Interviewer: The target is an Hpt domain-containing protein from Methanolobus vulcani.

Target sequence: MLMQTEKTENSSLTADQTHTEPLIFDREALFRQTQNNVNLVQKLIVIYQEEMSKSLNELRTYVQIKDYDKISSCAHNVKGASANMGCMALSCTAAKMQEAAIKCQYDTTFNTLSEMEMQYDILLNYIGEI

Starting minibinder: RRRRRRREERLERLRELATVAVFRAIIQYAIRLLAGDDDDDGEGRTVRVRIGDRWIRLNADEEEEEEEEDEEAREVERYARRRFRRYKRIILQ

In silico complex, binder last:
């Protein structure tokens, strides 16, 4: 009867996905969080797109002027917002940008921004069908 | 002049932090609204976020923040509440 405590040990057995690419859009996670309310998901998508458009515009400027503090802050925002929406590729790429900004690595921030813009363009196709 | 510039830079950073906090707050608010276990459509529910080293109540009327002693904190509060109200309107449509 005193079982079911083994659930905590399984977390160490799932570390084999280091080479698995993060999802552009984890639809199942977002719909699970919103209890399959499509109308709510659509409204969250509108909010997210507004914030991402602003963030990408700001990041373009911050990378150009090498303002690493603002790159780091904006990338942190993108990472959190993207994770909350199931946009795991964008979240992962934003984490890379944040790290590169902390290290003041211009070429990495520039290349990561290009990757982030490509991932966002792809994401728009996924969420445009909802 | 330098003092004004540094104050403006700090204020802008606080607005960036507010943007993140408000976005997370609206998602949590919307999820709770769906669950129906909370009736914060009125005054009884608190929506609070941390911005910098301060806690700010988002689901409150604008006039309530006039007691804030720091003009910088008041500006951040107004900014955060305006953004939250905009998102709330989108959610509630």
């Amino acid at each position: 009867m005193l079982m079911q405590t083994e659930k905590t040990e399984n977390s160490s057995l799932t570390a084999d996905q280091t080479h698995t690419e993060p999802l552009i859009f984890d639809r199942e996670a977002l719909f699970r969080q919103t209890q399959n309310n499509v109308n709510l998901v659509q409204k969250l998508i509108v909010i997210y797109q507004e914030e991402m458009s602003k963030s990408l515009n700001e990041l373009r400027t911050y990378v150009q002027i090498k303002d690493y503090d603002k790159i780091s802050s904006c990338a942190h925002n993108v990472k959190g917002a993207s994770a909350n929406m199931g946009c795991m590729a964008l979240s992962c790429t934003a984490a890379k940008m944040q790290e590169a900004a902390i290290k003041c690595q211009y070429d990495t921030t520039f290349n990561t921004l290009s990757e982030m813009e490509m991932q966002y363009d792809i994401l728009l196709n996924y969420i445009g069908e909802i | 002049r330098r003092r004004r510039r540094r104050r403006e830079e700090r204020l802008e950073r606080l607005r960036e932090l507010a943007t993140v906090a408000v976005f997370r707050a609206i998602i949590q608010y919307a999820i709770r609204l769906l669950a129906g276990d909370d009736d914060d459509d009125g005054e009884g529910r608190t929506v609070r976020v941390r911005i910098g080293d301060r806690w700010i109540r988002l689901n409150a009327d604008e006039e309530e923040e006039e007691e804030e002693e720091d003009e910088e904190a008041r500006e951040v509060e107004r900014y955060a509440r305006r953004r939250f109200r905009r998102y709330k309107r989108i959610i509630l449509q």

Designer: Every structure and outcome here is computed, with nothing measured in a lab.

Interviewer: The first trial makes I26V and A35G in binder helix 1, and Y87E and I90L in helix 2. I26, Y87 and I90 pack against target I47, Y87 also hydrogen-bonds to target E51, and A35 grazes target Q35. What happens to complex formation?

Designer: It is predicted to be strongly disfavoured, with no reliable pose. Putting an acid near E51 and disturbing the cover over I47 are both plausible causes.

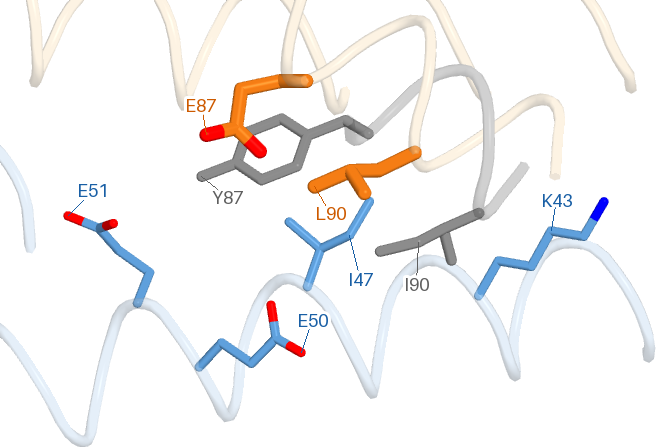
Y87E and I90L by target K43, I47, E50 and E51, with old side chains gray, new ones orange and target residues blue. Throughout, dashed lines are the polar contacts of just the one model drawn; the description keeps to bonds found in a majority of the models.

Interviewer: Do E16K, R24M, I31S and R86M strengthen binding? E16 hydrogen-bonds to target Y62 and N77, R86 forms a salt bridge with target E50, and R24 and I31 brush target N84 and Q33 respectively.

Designer: No, predicted binding gets weaker. K16 pairs with target E58 and M24 packs on N84, but S31 makes only glancing contact and M86 lets go of E50. The lost bridge may outweigh the gains.

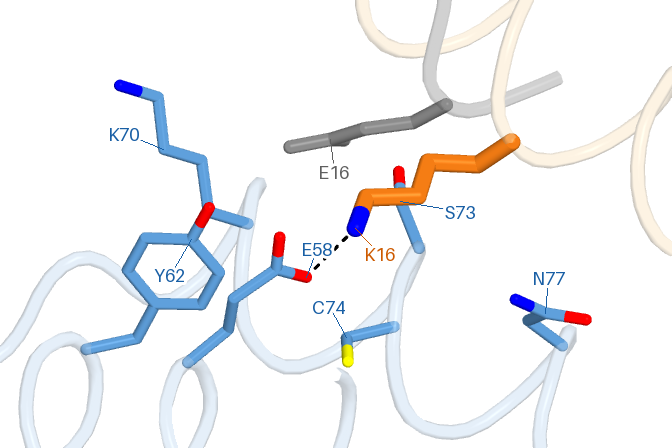
E16K by target E58, Y62, S73 and N77.

Interviewer: Does I90L alone, on target I47, gain or lose affinity?

Designer: It loses a great deal of predicted affinity. Leucine still packs on I47, so the contacts don't explain it, though isoleucine's branching may fit better. This replacement could by itself account for the first trial's result.

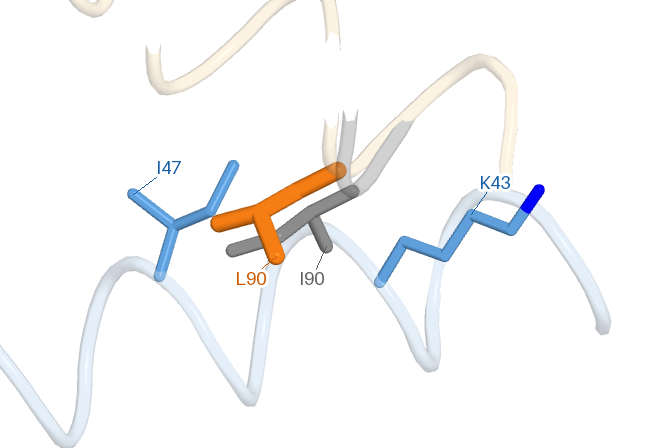
I90L by target K43 and I47.

Interviewer: V20 packs on target N77, and R83 bridges to target E51 near the like-charged K54. Where does V20T with R83K stand?

Designer: Level with the starting design in predicted binding, so that remains the current lead. T20 lies against target G80, and K83 keeps the bridge. Preserving size at one position and charge at the other probably limits the effect.

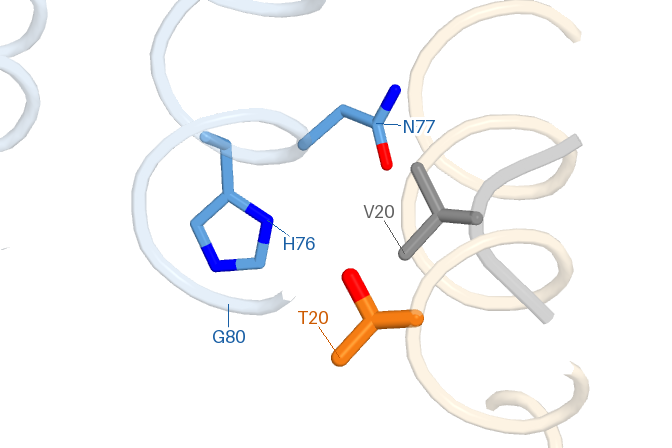
V20T by target H76, N77 and G80.

Interviewer: Would R83A with I91R hold on more firmly? Besides R83's bridge, this involves I91, which packs on target L40 and I47 and makes a backbone hydrogen bond to target K43.

Designer: No, far less firmly in the prediction, which finds no convincing pose. Alanine cannot pair with E51, and arginine brings charge to a hydrophobic patch beside a lysine. Either could be responsible.

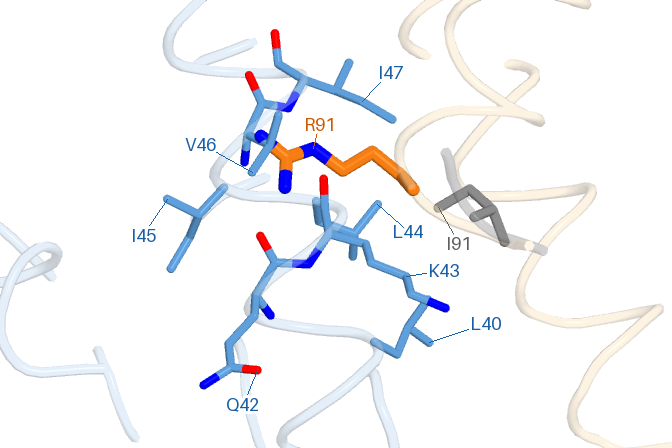
I91R laid onto the earlier pose, by target L40, K43, L44 and I47.

Interviewer: E12, in helix 1, just reaches target K70. Does E12D help or hurt?

Designer: Neither, as modelled, and it isn't kept. The shorter acid has the same charge and the same faint contact, so little seems to change.

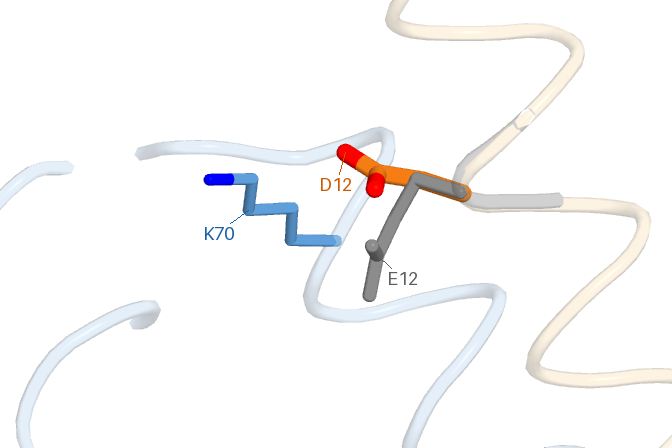
E12D by target K70, with the old binder laid onto the new pose.

Interviewer: I27 rests on target N84, while L92 skims target K43. How do I27E and L92K affect complex formation?

Designer: It is predicted to be heavily disfavoured. E27 lies against target L44 and N84, and K92 still skims K43. An acid against leucine may be costly to strip of water, and the lysines may repel.

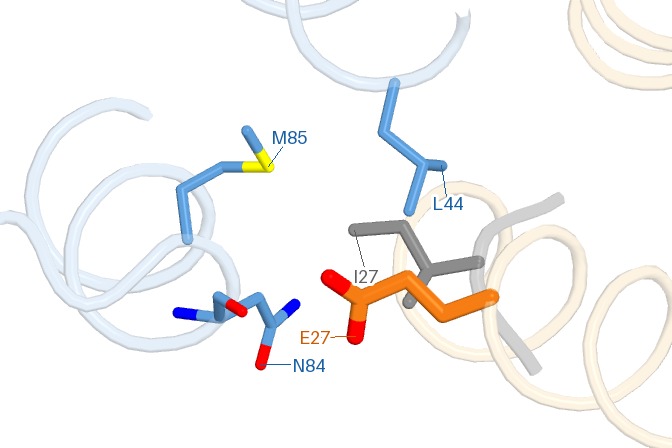
I27E by target L44, N84 and M85.

Interviewer: Do E9R, E16G, V20G and R83K tighten binding? E9 has no stable partner, E16 bonds to target Y62 and N77, V20 packs on N77, and R83 pairs with target E51.

Designer: Yes, predicted binding strengthens, and all of them enter the current lead. R9 meets target D69, the glycines lightly touch the target helix running through S73 and N84, and K83 keeps its bridge. Binder E12, L17 and T19 gain contacts with target S73, H76 and N77 respectively. Removing side chains may let the helices draw closer, though no single replacement can be credited.

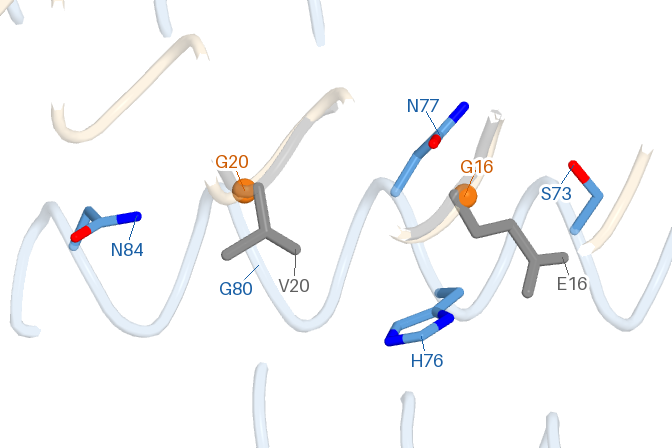
E16G and V20G by target S73, H76, N77, G80 and N84, with the old binder laid onto the new pose.

Interviewer: I90 now packs on target V46 and I47, and I91 on I47, with its backbone bonded to target K43. Do I90M and I91Q gain or lose affinity?

Designer: Predicted affinity falls sharply, and no dependable pose emerges. This patch seems to prefer compact, branched hydrocarbon to flexible methionine or polar glutamine.

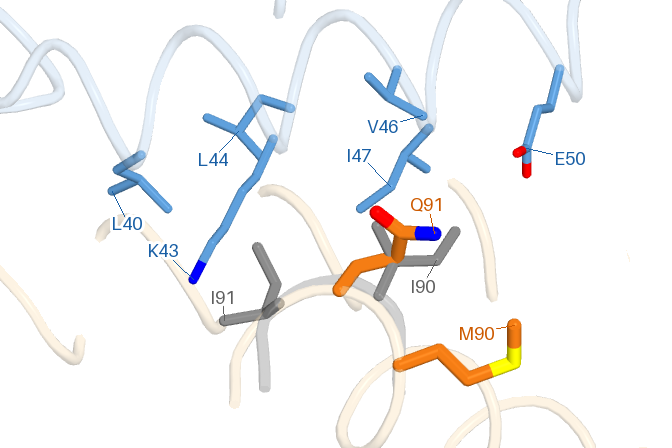
I90M and I91Q by target K43, V46 and I47.

Interviewer: R15, in helix 1, only brushes target S73. Where does R15L stand against the current lead?

Designer: Ahead in predicted binding, so it is carried forward. Leucine merely grazes target S73 and N77, but binder G16 and T19 gain backbone hydrogen bonds to target H76 and N77. The benefit looks indirect, perhaps through better seating of the helix.

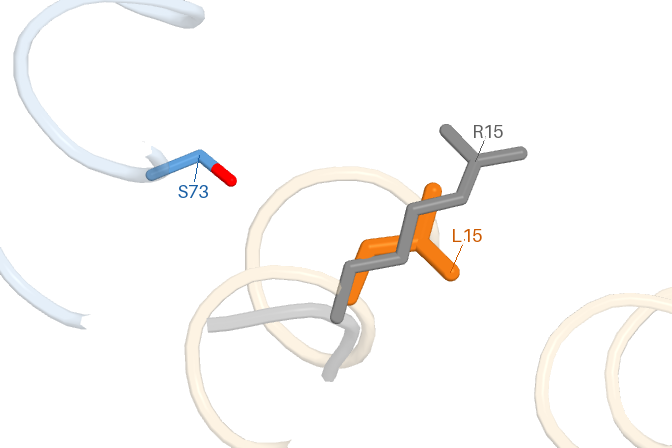
R15L by target S73.

Interviewer: R86 bridges to target E50. Would R86P give a firmer hold?

Designer: No, the modelled hold is much weaker. The bridge disappears, as do hydrogen bonds from binder G16 and T19. Methionine also lost this bridge, so charge probably matters, and proline may additionally distort helix 2.

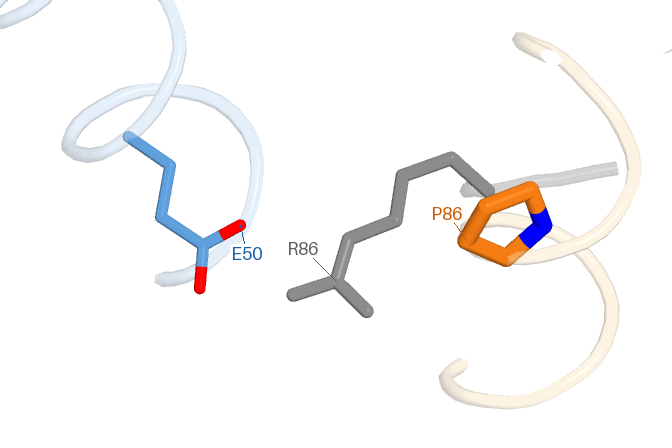
R86P by target E50.

Interviewer: R9 now forms a salt bridge with target D69, and Y87 covers target I47 while bonding to E51. Do R9I and Y87Q help or hurt?

Designer: They hurt badly in the prediction, leaving no trustworthy pose. Isoleucine cannot pair with an acid, and glutamine lacks tyrosine's broad packing face. Both variants without Y87 fare poorly, although each carries other replacements.

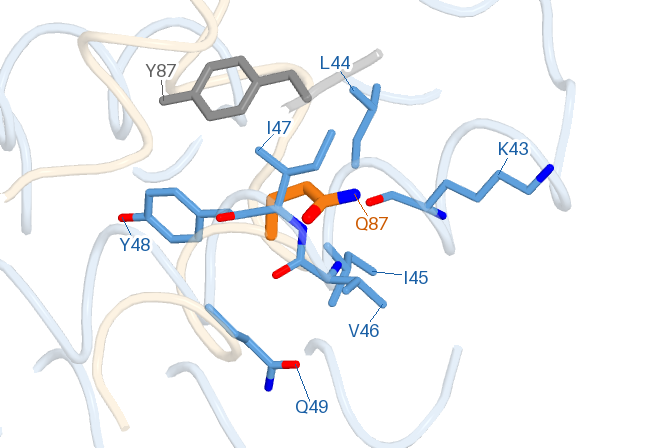
Y87Q laid onto the earlier pose, by target K43, L44, I47 and Y48.

Interviewer: L17 packs on target H76, and I31 lightly touches target Q33, T34, Q35 and L40. What do L17Q and I31V do to complex formation?

Designer: It is predicted to be favoured, and both join the current lead. Q17 still packs on H76, and V31 settles against Q35, although G16's bond to H76 goes. Glutamine may suit the polar histidine, or the smaller valine may fit more neatly.

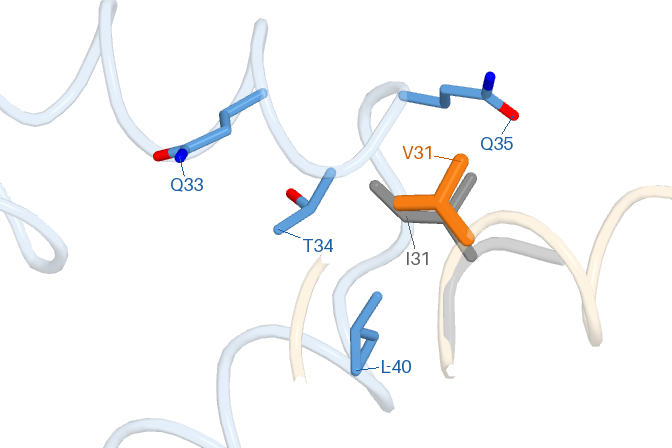
I31V by target Q33, T34, Q35 and L40.

Interviewer: I27 now sits on target Q33 and L44, and L34 on target N37. Do I27F and L34N strengthen binding?

Designer: No, predicted binding stays roughly where it was, and neither is kept. F27 also reaches target L30, N84 and M85, while N34 hydrogen-bonds to N37 and the backbone of target T34. However, binder R9 and E12 lose contacts, so gains at one end of the helix may be offset at the other.

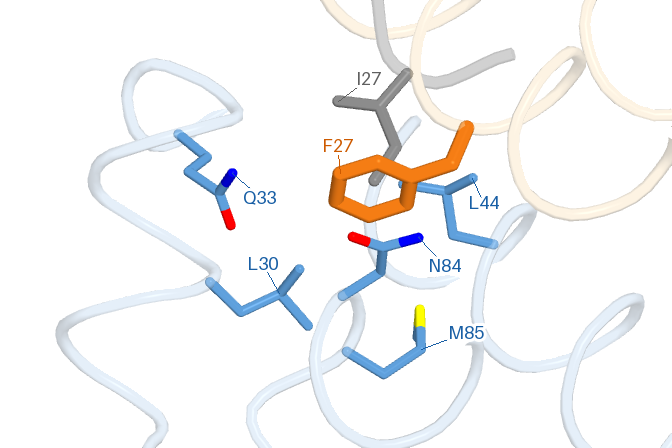
I27F by target L30, Q33, L44, N84 and M85.

Interviewer: E12 now bridges to target K70 and hydrogen-bonds to S73, while G16 bonds backbone to backbone with target N77. Do E12K and G16N raise or lower affinity?

Designer: They greatly lower predicted affinity. K12 barely reaches its neighbours. N16 bonds to the backbone of S73, but binder Q17's packing and T19's backbone bond are lost. Charge reversal beside K70 and added bulk between the helices are both suspects.

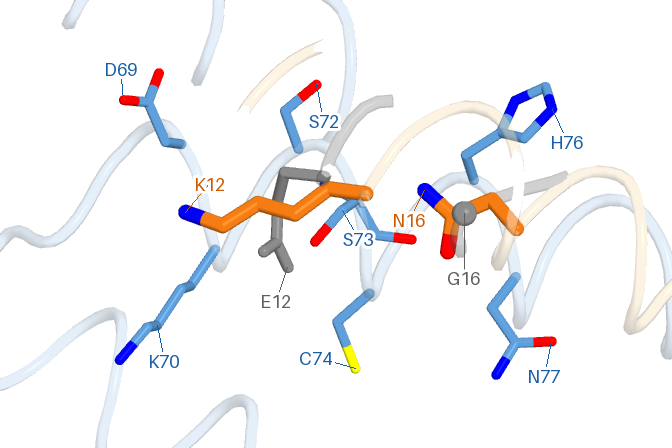
E12K and G16N by target D69, K70, S73, H76 and N77.

Interviewer: R24 grazes target N84, and A35 has no lasting contact. Where do R24Q and A35Q stand?

Designer: Level with the current lead in predicted binding, so it stays unchanged. The new glutamines only brush target N84 and Q35, which suggests these positions are peripheral.

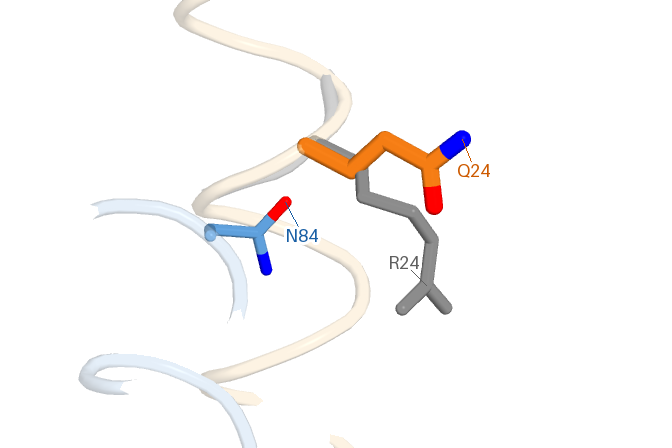
R24Q by target N84.

Interviewer: Would R9Q, A18K, L34I and Q93L hold more firmly? R9 pairs with target D69, A18 skims target N77, L34 packs on target N37, and Q93, in the terminal loop, makes a backbone bond to target K43.

Designer: No, they are expected to hold far less firmly. Q9 and K18 have no steady partners, L93 loses the bond, and binder E12 releases target S73, although I34 adds packing on target L40. Losing the D69 bridge may contribute, as it may with R9I.

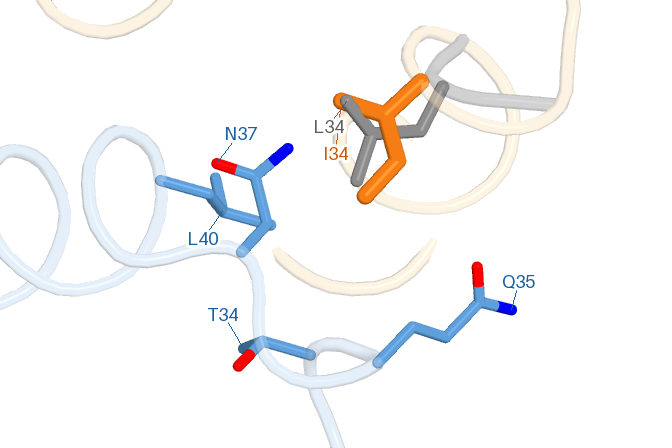
L34I by target T34, Q35, N37 and L40.

Interviewer: Which design is best overall?

Designer: The one carrying E9R, R15L, E16G, L17Q, V20G, I31V and R83K. Its modelled interface is confident, and its predicted binding is far better than the start's.

Final sequence: RRRRRRRERRLERLLGQATGAVFRAIIQYAVRLLAGDDDDDGEGRTVRVRIGDRWIRLNADEEEEEEEEDEEAREVERYARRKFRRYKRIILQ

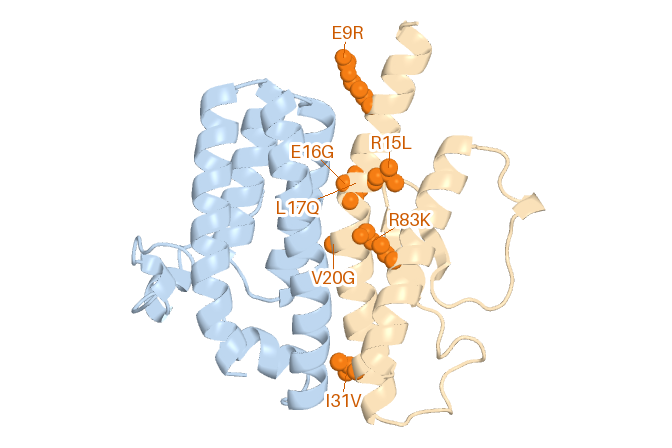
The final complex, with the target pale blue, the binder pale orange and side chains that differ from the start as orange spheres.

Interviewer: What does this target want from a binder?

Designer: The predictions favour hydrophobic cover around target I47, supplied by binder Y87, I90 and I91, with isoleucine specifically preferred to leucine at 90. Binder F23 also packs there and reaches target Y48, A81 and M85, though it is never varied. Position 27 seems to suit a hydrophobic side chain against target L44.

Around that core, they favour complementary charges: binder R9 with target D69, E12 with K70, K83 with E51 and R86 with E50. Along the target helix bearing N77, the best design has glycines at 16 and 20, hydrogen bonds from T19 and leucine at 15, with Q17 on target H76 and V31 on target Q35.

The predictions argue against proline at 86 and, less certainly because the replacements come in groups, against broken salt bridges, polar replacements at 27, 87 or 91, and renewed bulk at 16.